# Side-chain substitutions in a minibinder against a response regulator

The target is a response regulator from Actinomycetota, possibly a single domain of it.

Target sequence: MPTIFLVADASWVKNDVHAALSLPGYSVHDHEDPRTLTETIAEIGPDLAVIDMQVANMGGMAMARALKEAALASDFPEIPVILLLDRSVDSFLAKRAAADAWVQKPFDAAEIRAAVSSVLTEEPAAGT

Starting binder sequence: QLTKSEKRILKAAKIMLKDIKEYIEYLEKLIENGGGGSDEIKEEYEELVEAFKSLKKFKDMFQ

Predicted starting complex, target first:
């Protein structure tokens, strides 16, 4: 059963992601604190991260990028990152943060499940 | 004082701020050269400026 690392601090985001993913098929672990991000991921070993762009006042893009760079430094295996976006410009930021996928808010369960399925069933695609 | 995790996030935030600033400068030149640009380009510019300010606050949490 895949483990999903959810980085969010807004209650509605946590509730909606849990509702979409907790039954059946996934184990969801919540995280809010940017200060312990990479240590906690290394400890838990999740299969992917879902990160709210807005966490800690737009910290989500920096947190996503930090995970990708920690994997390049061999601190833990690279995992897919899905960013949850608010504004039209956020897709540019998601690309610069090296996110593997993104989902626009507001979202429904099908959108979240599709994004998760897409990053778990494909090899990271060069240039797509 | 900063943990390894905090140092990684600080470095990532600085890189993202540089990327956002470069895009802001690109849009400023586009607006200037196009005689004011479209409302959509100006809205995108304003959103990037706000993203820059917010990410700057996030970065400053670690200093």
């Amino acid at each position: 059963m895949p483990t999903i690392f959810l980085v969010a601090d807004a209650s509605w985001v946590k509730n909606d992601v849990h509702a979409a993913l907790s039954l059946p098929g996934y184990s969801v672990h919540d995280h809010e604190d940017p200060r312990t991000l990479t240590e906690t991921i290394a400890e838990i070993g999740p299969d992917l991260a879902v990160i709210d762009m807005q966490v800690a006042n737009m910290g989500g893009m920096a947190m996503a990028r930090a995970l990708k760079e920690a994997a390049l430094a061999s601190d833990f295996p690279e995992i897919p990152v899905i960013l949850l976006l608010d504004r039209s410009v956020d897709s540019f930021l998601a690309k610069r943060a090296a996110a593997d996928a993104w989902v626009q808010k507001p979202f429904d369960a099908a959108e979240i499940r599709a994004a998760v399925s897409s990053v778990l069933t494909e090899e990271p695609a060069a240039g797509t | 004082q900063l943990t390894k995790s905090e140092k990684r996030i600080l470095k990532a935030a600085k890189i993202m701020l540089k990327d956002i600033k470069e895009y802001i400068e690109y849009l400023e030149k586009l607006i200037e050269n196009g005689g004011g640009g479209s409302d959509e380009i100006k809205e995108e510019y304003e959103e990037l400026v706000e993203a820059f300010k917010s990410l700057k606050k996030f970065k400053d949490m670690f200093q």

All structures and outcomes here are computational predictions of the interface, not measurements.

## Mutant 1

We substitute M to R at position 61, where the binder's backbone hydrogen-bonds to target R35. The predicted effect is inconsequential. Arginine only grazes target A56 and N57, while binder F58 loses contacts and binder T3 and S5 gain some, perhaps evening things out.

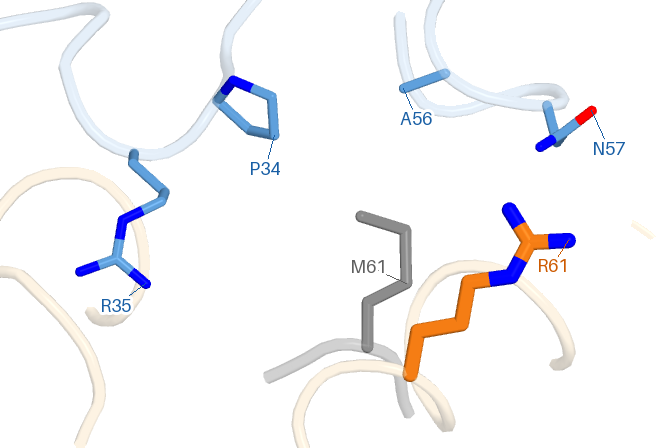
M to R at position 61 near target P34, R35, A56 and N57, with the old side chain gray, the new one orange and the target blue. In every panel, a dashed line is a polar contact in that particular model; the description keeps to bonds found in a majority of the models.

## Mutant 2

Binder Y23 rests against target F92. Substituting Y to W at position 23 does not appreciably alter predicted binding. The larger ring also reaches target V89 and L93, but touching more of this hydrophobic patch brings no evident benefit.

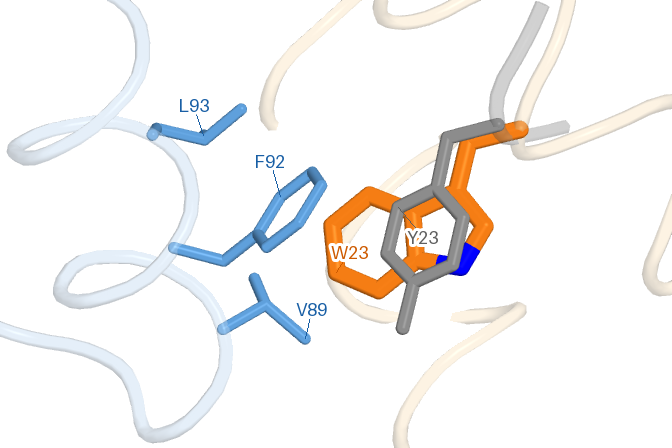
Y to W at position 23, beside target V89, F92 and L93.

## Mutant 3

Binder E6 lies against target R35. When E to S at position 6 is introduced, modelled binding is essentially unchanged. Serine hardly reaches R35, but binder T3 and S5 pick up contacts with it, which may compensate.

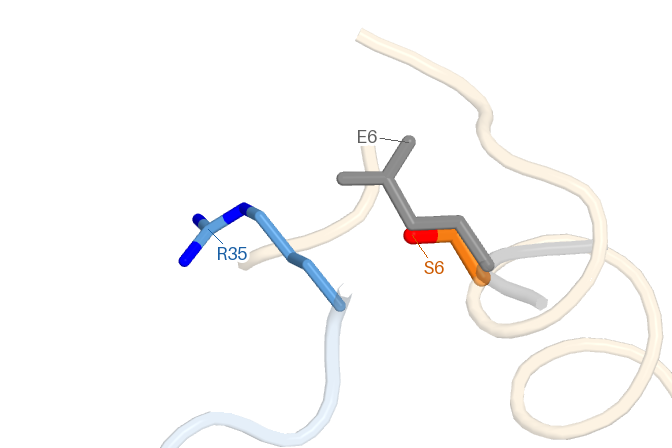
E to S at position 6, with target R35.

## Mutant 4

Next is E to K at position 6, replacing the same glutamate beside target R35. This mutant is predicted to be a weaker binder. Lysine finds no stable partner. Since neutral serine is tolerated, repulsion from R35 is the likely problem.

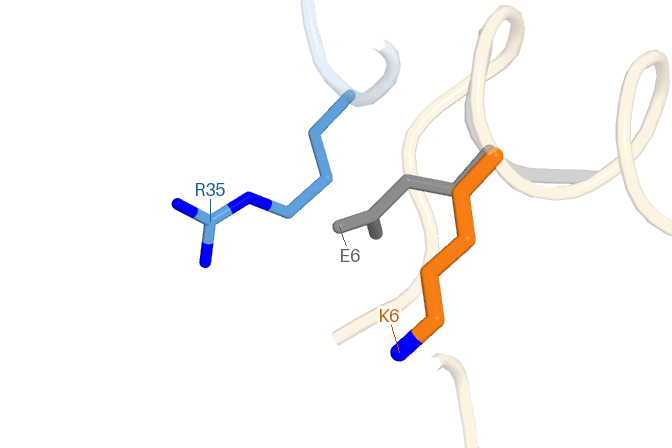
E to K at position 6, with target R35.

## Mutant 5

This mutant pairs E to A at position 44 with L to Y at position 48; both original residues touch target V89. The upshot is poorer predicted binding. Alanine loses contact, while tyrosine hydrogen-bonds to the V89 backbone and meets target L93. That bond may not repay the lost packing, though either substitution could be responsible.

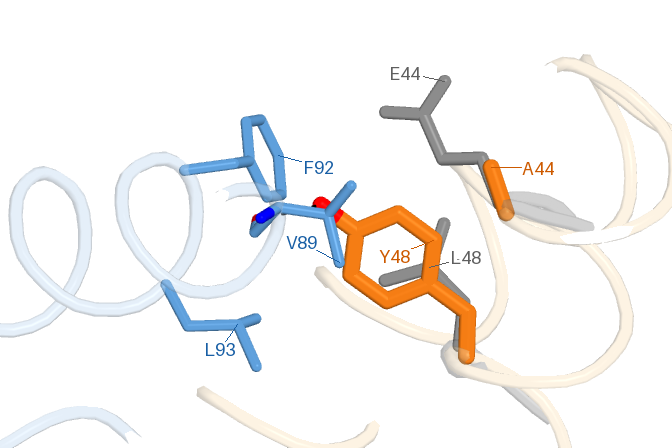
L to Y at position 48 and E to A at position 44, by target V89, F92 and L93.

## Mutant 6

We combine S to R at position 54, which touches target N57 and M58, with L to I at position 55, which touches target M61. The pair is computed to be strongly detrimental. Arginine keeps only M58, isoleucine loses M61, and binder M16 slips off target R65, R96 and A97. Extra bulk or β-branching may disturb how both helices sit.

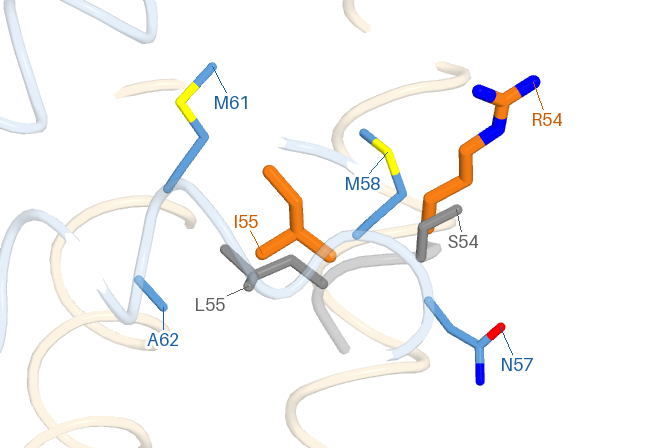
S to R at position 54 and L to I at position 55, near target N57, M58, M61 and A62.

## Mutant 7

Binder E6 contacts target R35, and binder I9 sits on target P34 and L37. Together, E to Q at position 6 and I to F at position 9 sharply reduce predicted binding. The binder can no longer be placed reliably. Given the tolerance for serine at 6, I suspect the ring crowds position 9, but it is not tested alone.

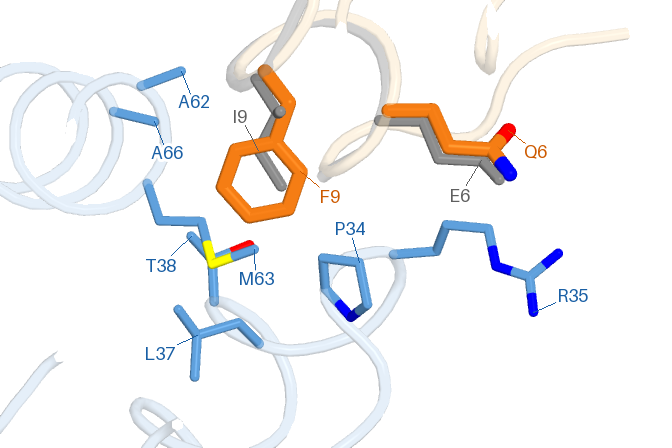
I to F at position 9 and E to Q at position 6, around target P34, R35, L37 and A62.

## Mutant 8

Binder M16 nestles among target M61, R65, L93, R96 and A97, and binder L55 also touches that methionine. With M to R at position 16 and L to A at position 55, modelled binding is greatly weakened. No dependable docking arrangement emerges. Burying a positive charge near target arginines while trimming nearby hydrophobic packing could explain it.

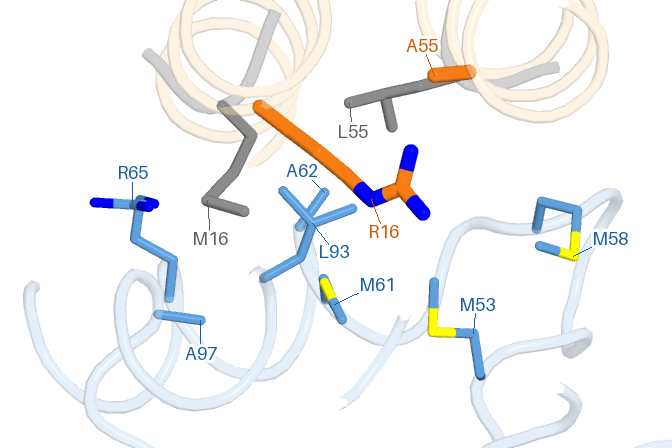
M to R at position 16 and L to A at position 55, near target M61, R65, L93 and A97.

## Mutant 9

Here we make Y to K at position 23, which contacts target F92, and A to W at position 51, which just brushes target M58, R87 and L93. This is expected to be a weaker binder than the incumbent. Lysine disengages, while tryptophan spreads across target M53, M58, M61, V89 and L93. Binder M16 again loses R65, R96 and A97, so the ring may act as a wedge, although the lysine could also contribute.

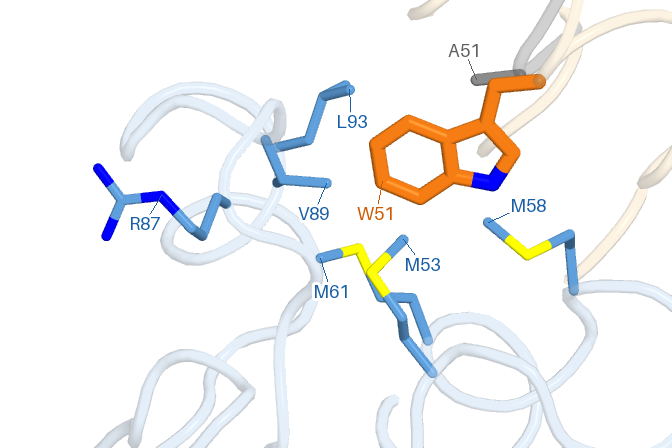
A to W at position 51, among target M53, M58, M61, V89 and L93.

## Mutant 10

Binder D19 forms salt bridges with target R65 and R96. For D to E at position 19, the prediction is improved binding, and this mutant becomes the incumbent. Glutamate keeps the same partners, and its extra methylene probably lets it reach them more comfortably. Contacts also shift elsewhere, including new ones from binder T3 to target R35.

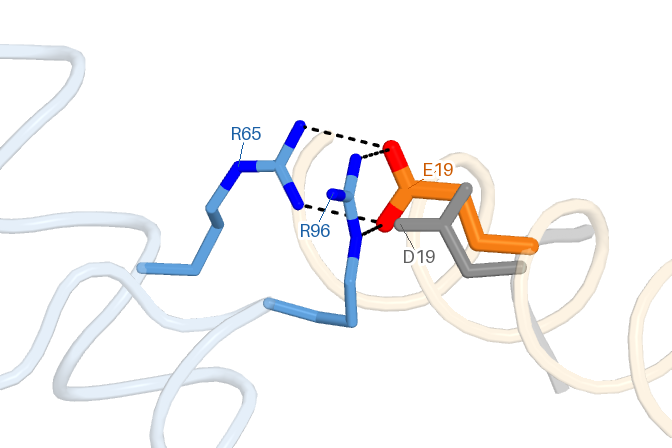
D to E at position 19, with target R65 and R96.

## Mutant 11

In the incumbent, binder R8 lies along target T38 and A70. Substituting R to V at position 8 is computed to be inconsequential. Valine touches target A66 instead, apparently trading one modest contact surface for another.

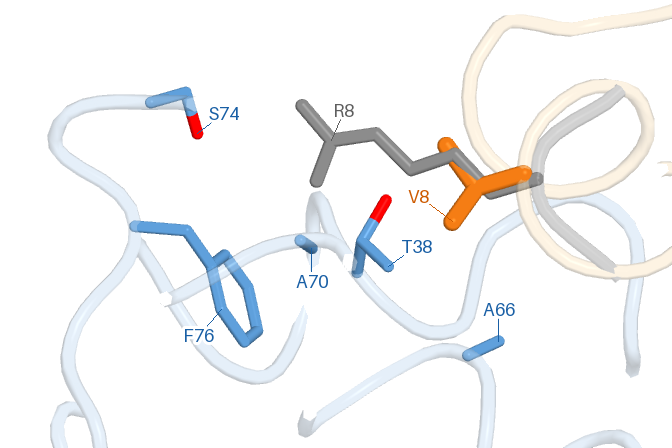
R to V at position 8, near target T38, A66 and A70.

## Mutant 12

Binder I9 now contacts target P34, L37, A62 and M63, and binder Y23 contacts target F92. Combining I to V at position 9 with Y to R at position 23 boosts predicted binding, and both are carried forward. Valine touches only L37, arginine keeps F92, and binder S5 gains a hydrogen bond to the target R35 backbone. The smaller residue may let the first helix settle, or arginine may suit the aromatic ring; the credit cannot be divided.

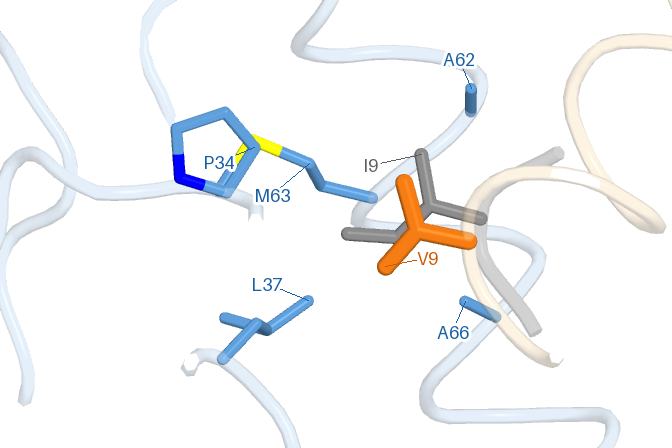
I to V at position 9, among target P34, L37, A62, M63 and A66.

## Mutant 13

Binder F62 leans on target R35. When F to D at position 62 is introduced, modelled binding is severely weakened. Despite its complementary charge, aspartate makes no lasting contact, and binder S5 and V9 lose interactions with target R35, T38 and L37. The ring probably helps seat this end of the binder.

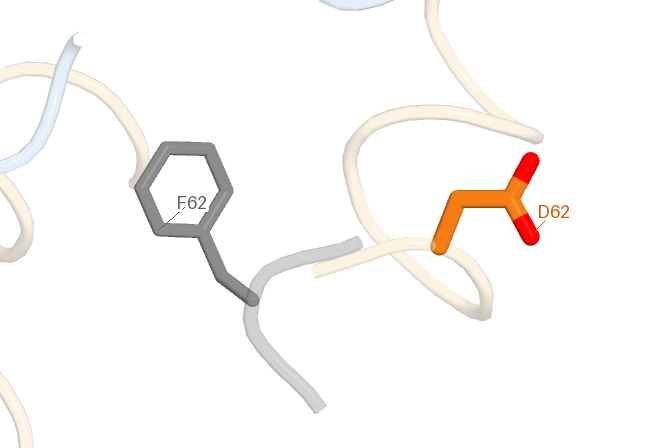
F to D at position 62, with the old binder overlaid on the new pose and no target residue near enough to draw.

## Mutant 14

Binder S5 hydrogen-bonds to the backbone of target R35, L37 and T38, and to the T38 side chain. With S to L at position 5, we have a far weaker predicted binder. Leucine touches target T38 and A66 but has no hydroxyl, so it likely leaves those polar groups unsatisfied where a helix begins.

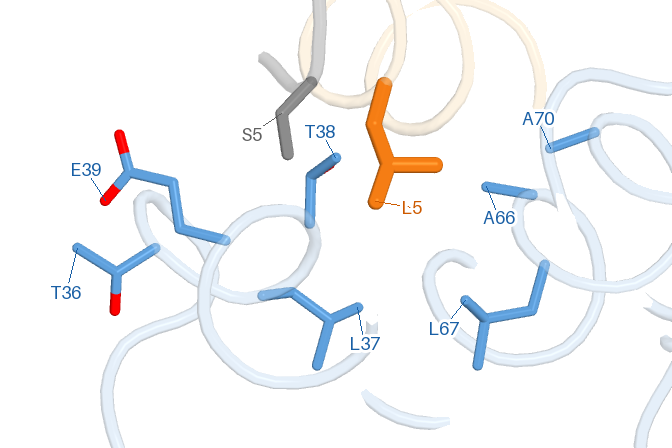
S to L at position 5, near target T36, L37, T38 and A66.

## Mutant 15

Binder R8 still lies along target T38 and A70, now with a salt bridge to target D75. The verdict on R to I at position 8 is improved predicted binding, making this the incumbent. Isoleucine rests on A70, and binder I15 and E19 gain packing against target E69 and R96, though the salt bridges to D75 disappear. Isoleucine may cover A70 where the shorter valine fell short, although valine was tried in an earlier background.

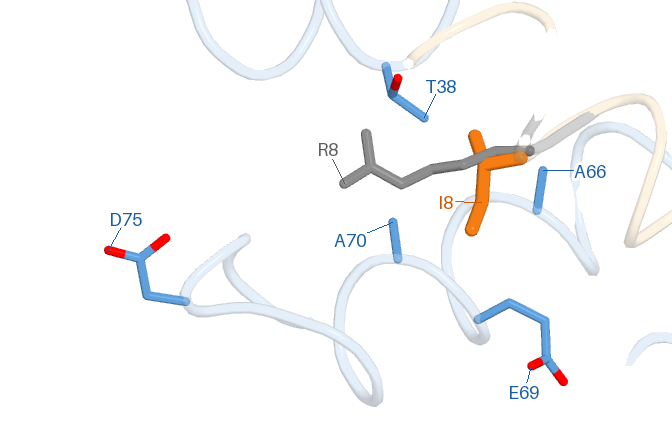
R to I at position 8, near target T38, A66, E69, A70 and D75.

## Mutant 16

Binder F58 fits against target P34, A56, G59 and A62. Substituting F to I at position 58 is predicted to be strongly detrimental. Isoleucine keeps only G59, and binder M61 loses its backbone hydrogen bond to target R35. A short, branched side chain seems unable to span a surface suited to a flat ring.

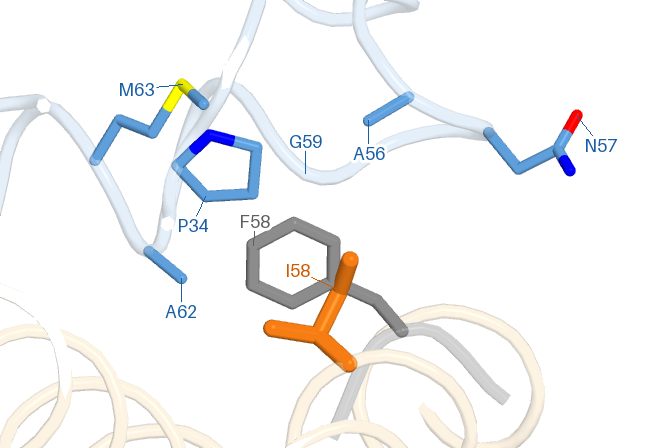
F to I at position 58, by target P34, A56, G59 and A62.

## Mutant 17

Binder E47 touches target R87 and V89. Substituting E to D at position 47 makes no real difference to predicted binding, so glutamate stays. Aspartate keeps both contacts and adds a salt bridge to R87, which may be too exposed to solvent to contribute much.

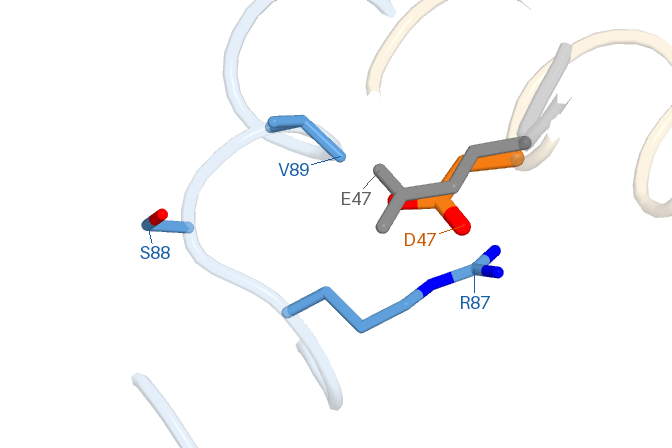
E to D at position 47, with target R87, S88 and V89.

## Mutant 18

We pair E to Y at position 6, now salt-bridged to target R35, with F to Y at position 58, which covers target P34, A56, G59 and A62. Modelled binding is greatly weakened. Y6 touches R35 without the salt bridge, Y58 loses P34, and the hydrogen bonds of binder S5 rearrange. The added hydroxyl at 58 may not fit, but neither substitution is isolated.

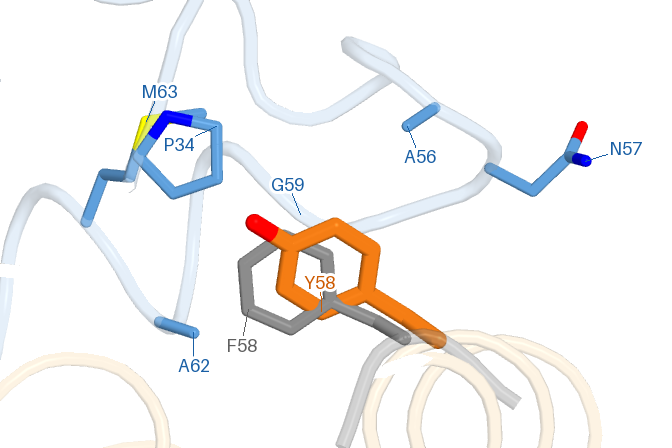
F to Y at position 58, by target P34, A56, G59 and A62.

## What this target wants

The best design is mutant 15, carrying R to I at position 8, I to V at position 9, D to E at position 19 and Y to R at position 23. Its interface is confidently modelled, and its predicted binding is far better than the starting binder's.

Final binder sequence: QLTKSEKIVLKAAKIMLKEIKERIEYLEKLIENGGGGSDEIKEEYEELVEAFKSLKKFKDMFQ

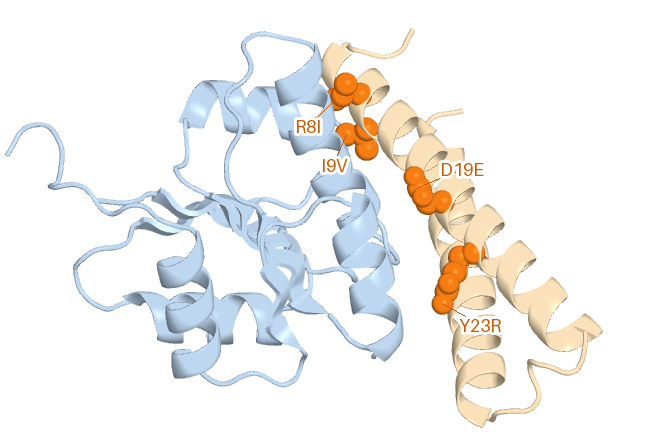
The final complex, with the target pale blue, the binder pale orange and the substituted side chains as orange spheres.

The predictions favor serine at binder position 5, hydrogen-bonded to the target around R35 to T38, and phenylalanines at 58 and 62, against the target's P34 and G59 surface and R35 respectively. They also favor isoleucine at 8 against target A70 and glutamate at 19 facing target R96.

On evidence from paired substitutions, they favor a compact aliphatic residue at 9, arginine at 23 against target F92, and keeping binder M16 and L55 on target M61. They argue against lysine at 6, leucine at 5, isoleucine at 58, aspartate at 62 and, less certainly, extra bulk at 9, 51 or 54. In these models, preserving the fit matters more than adding contacts.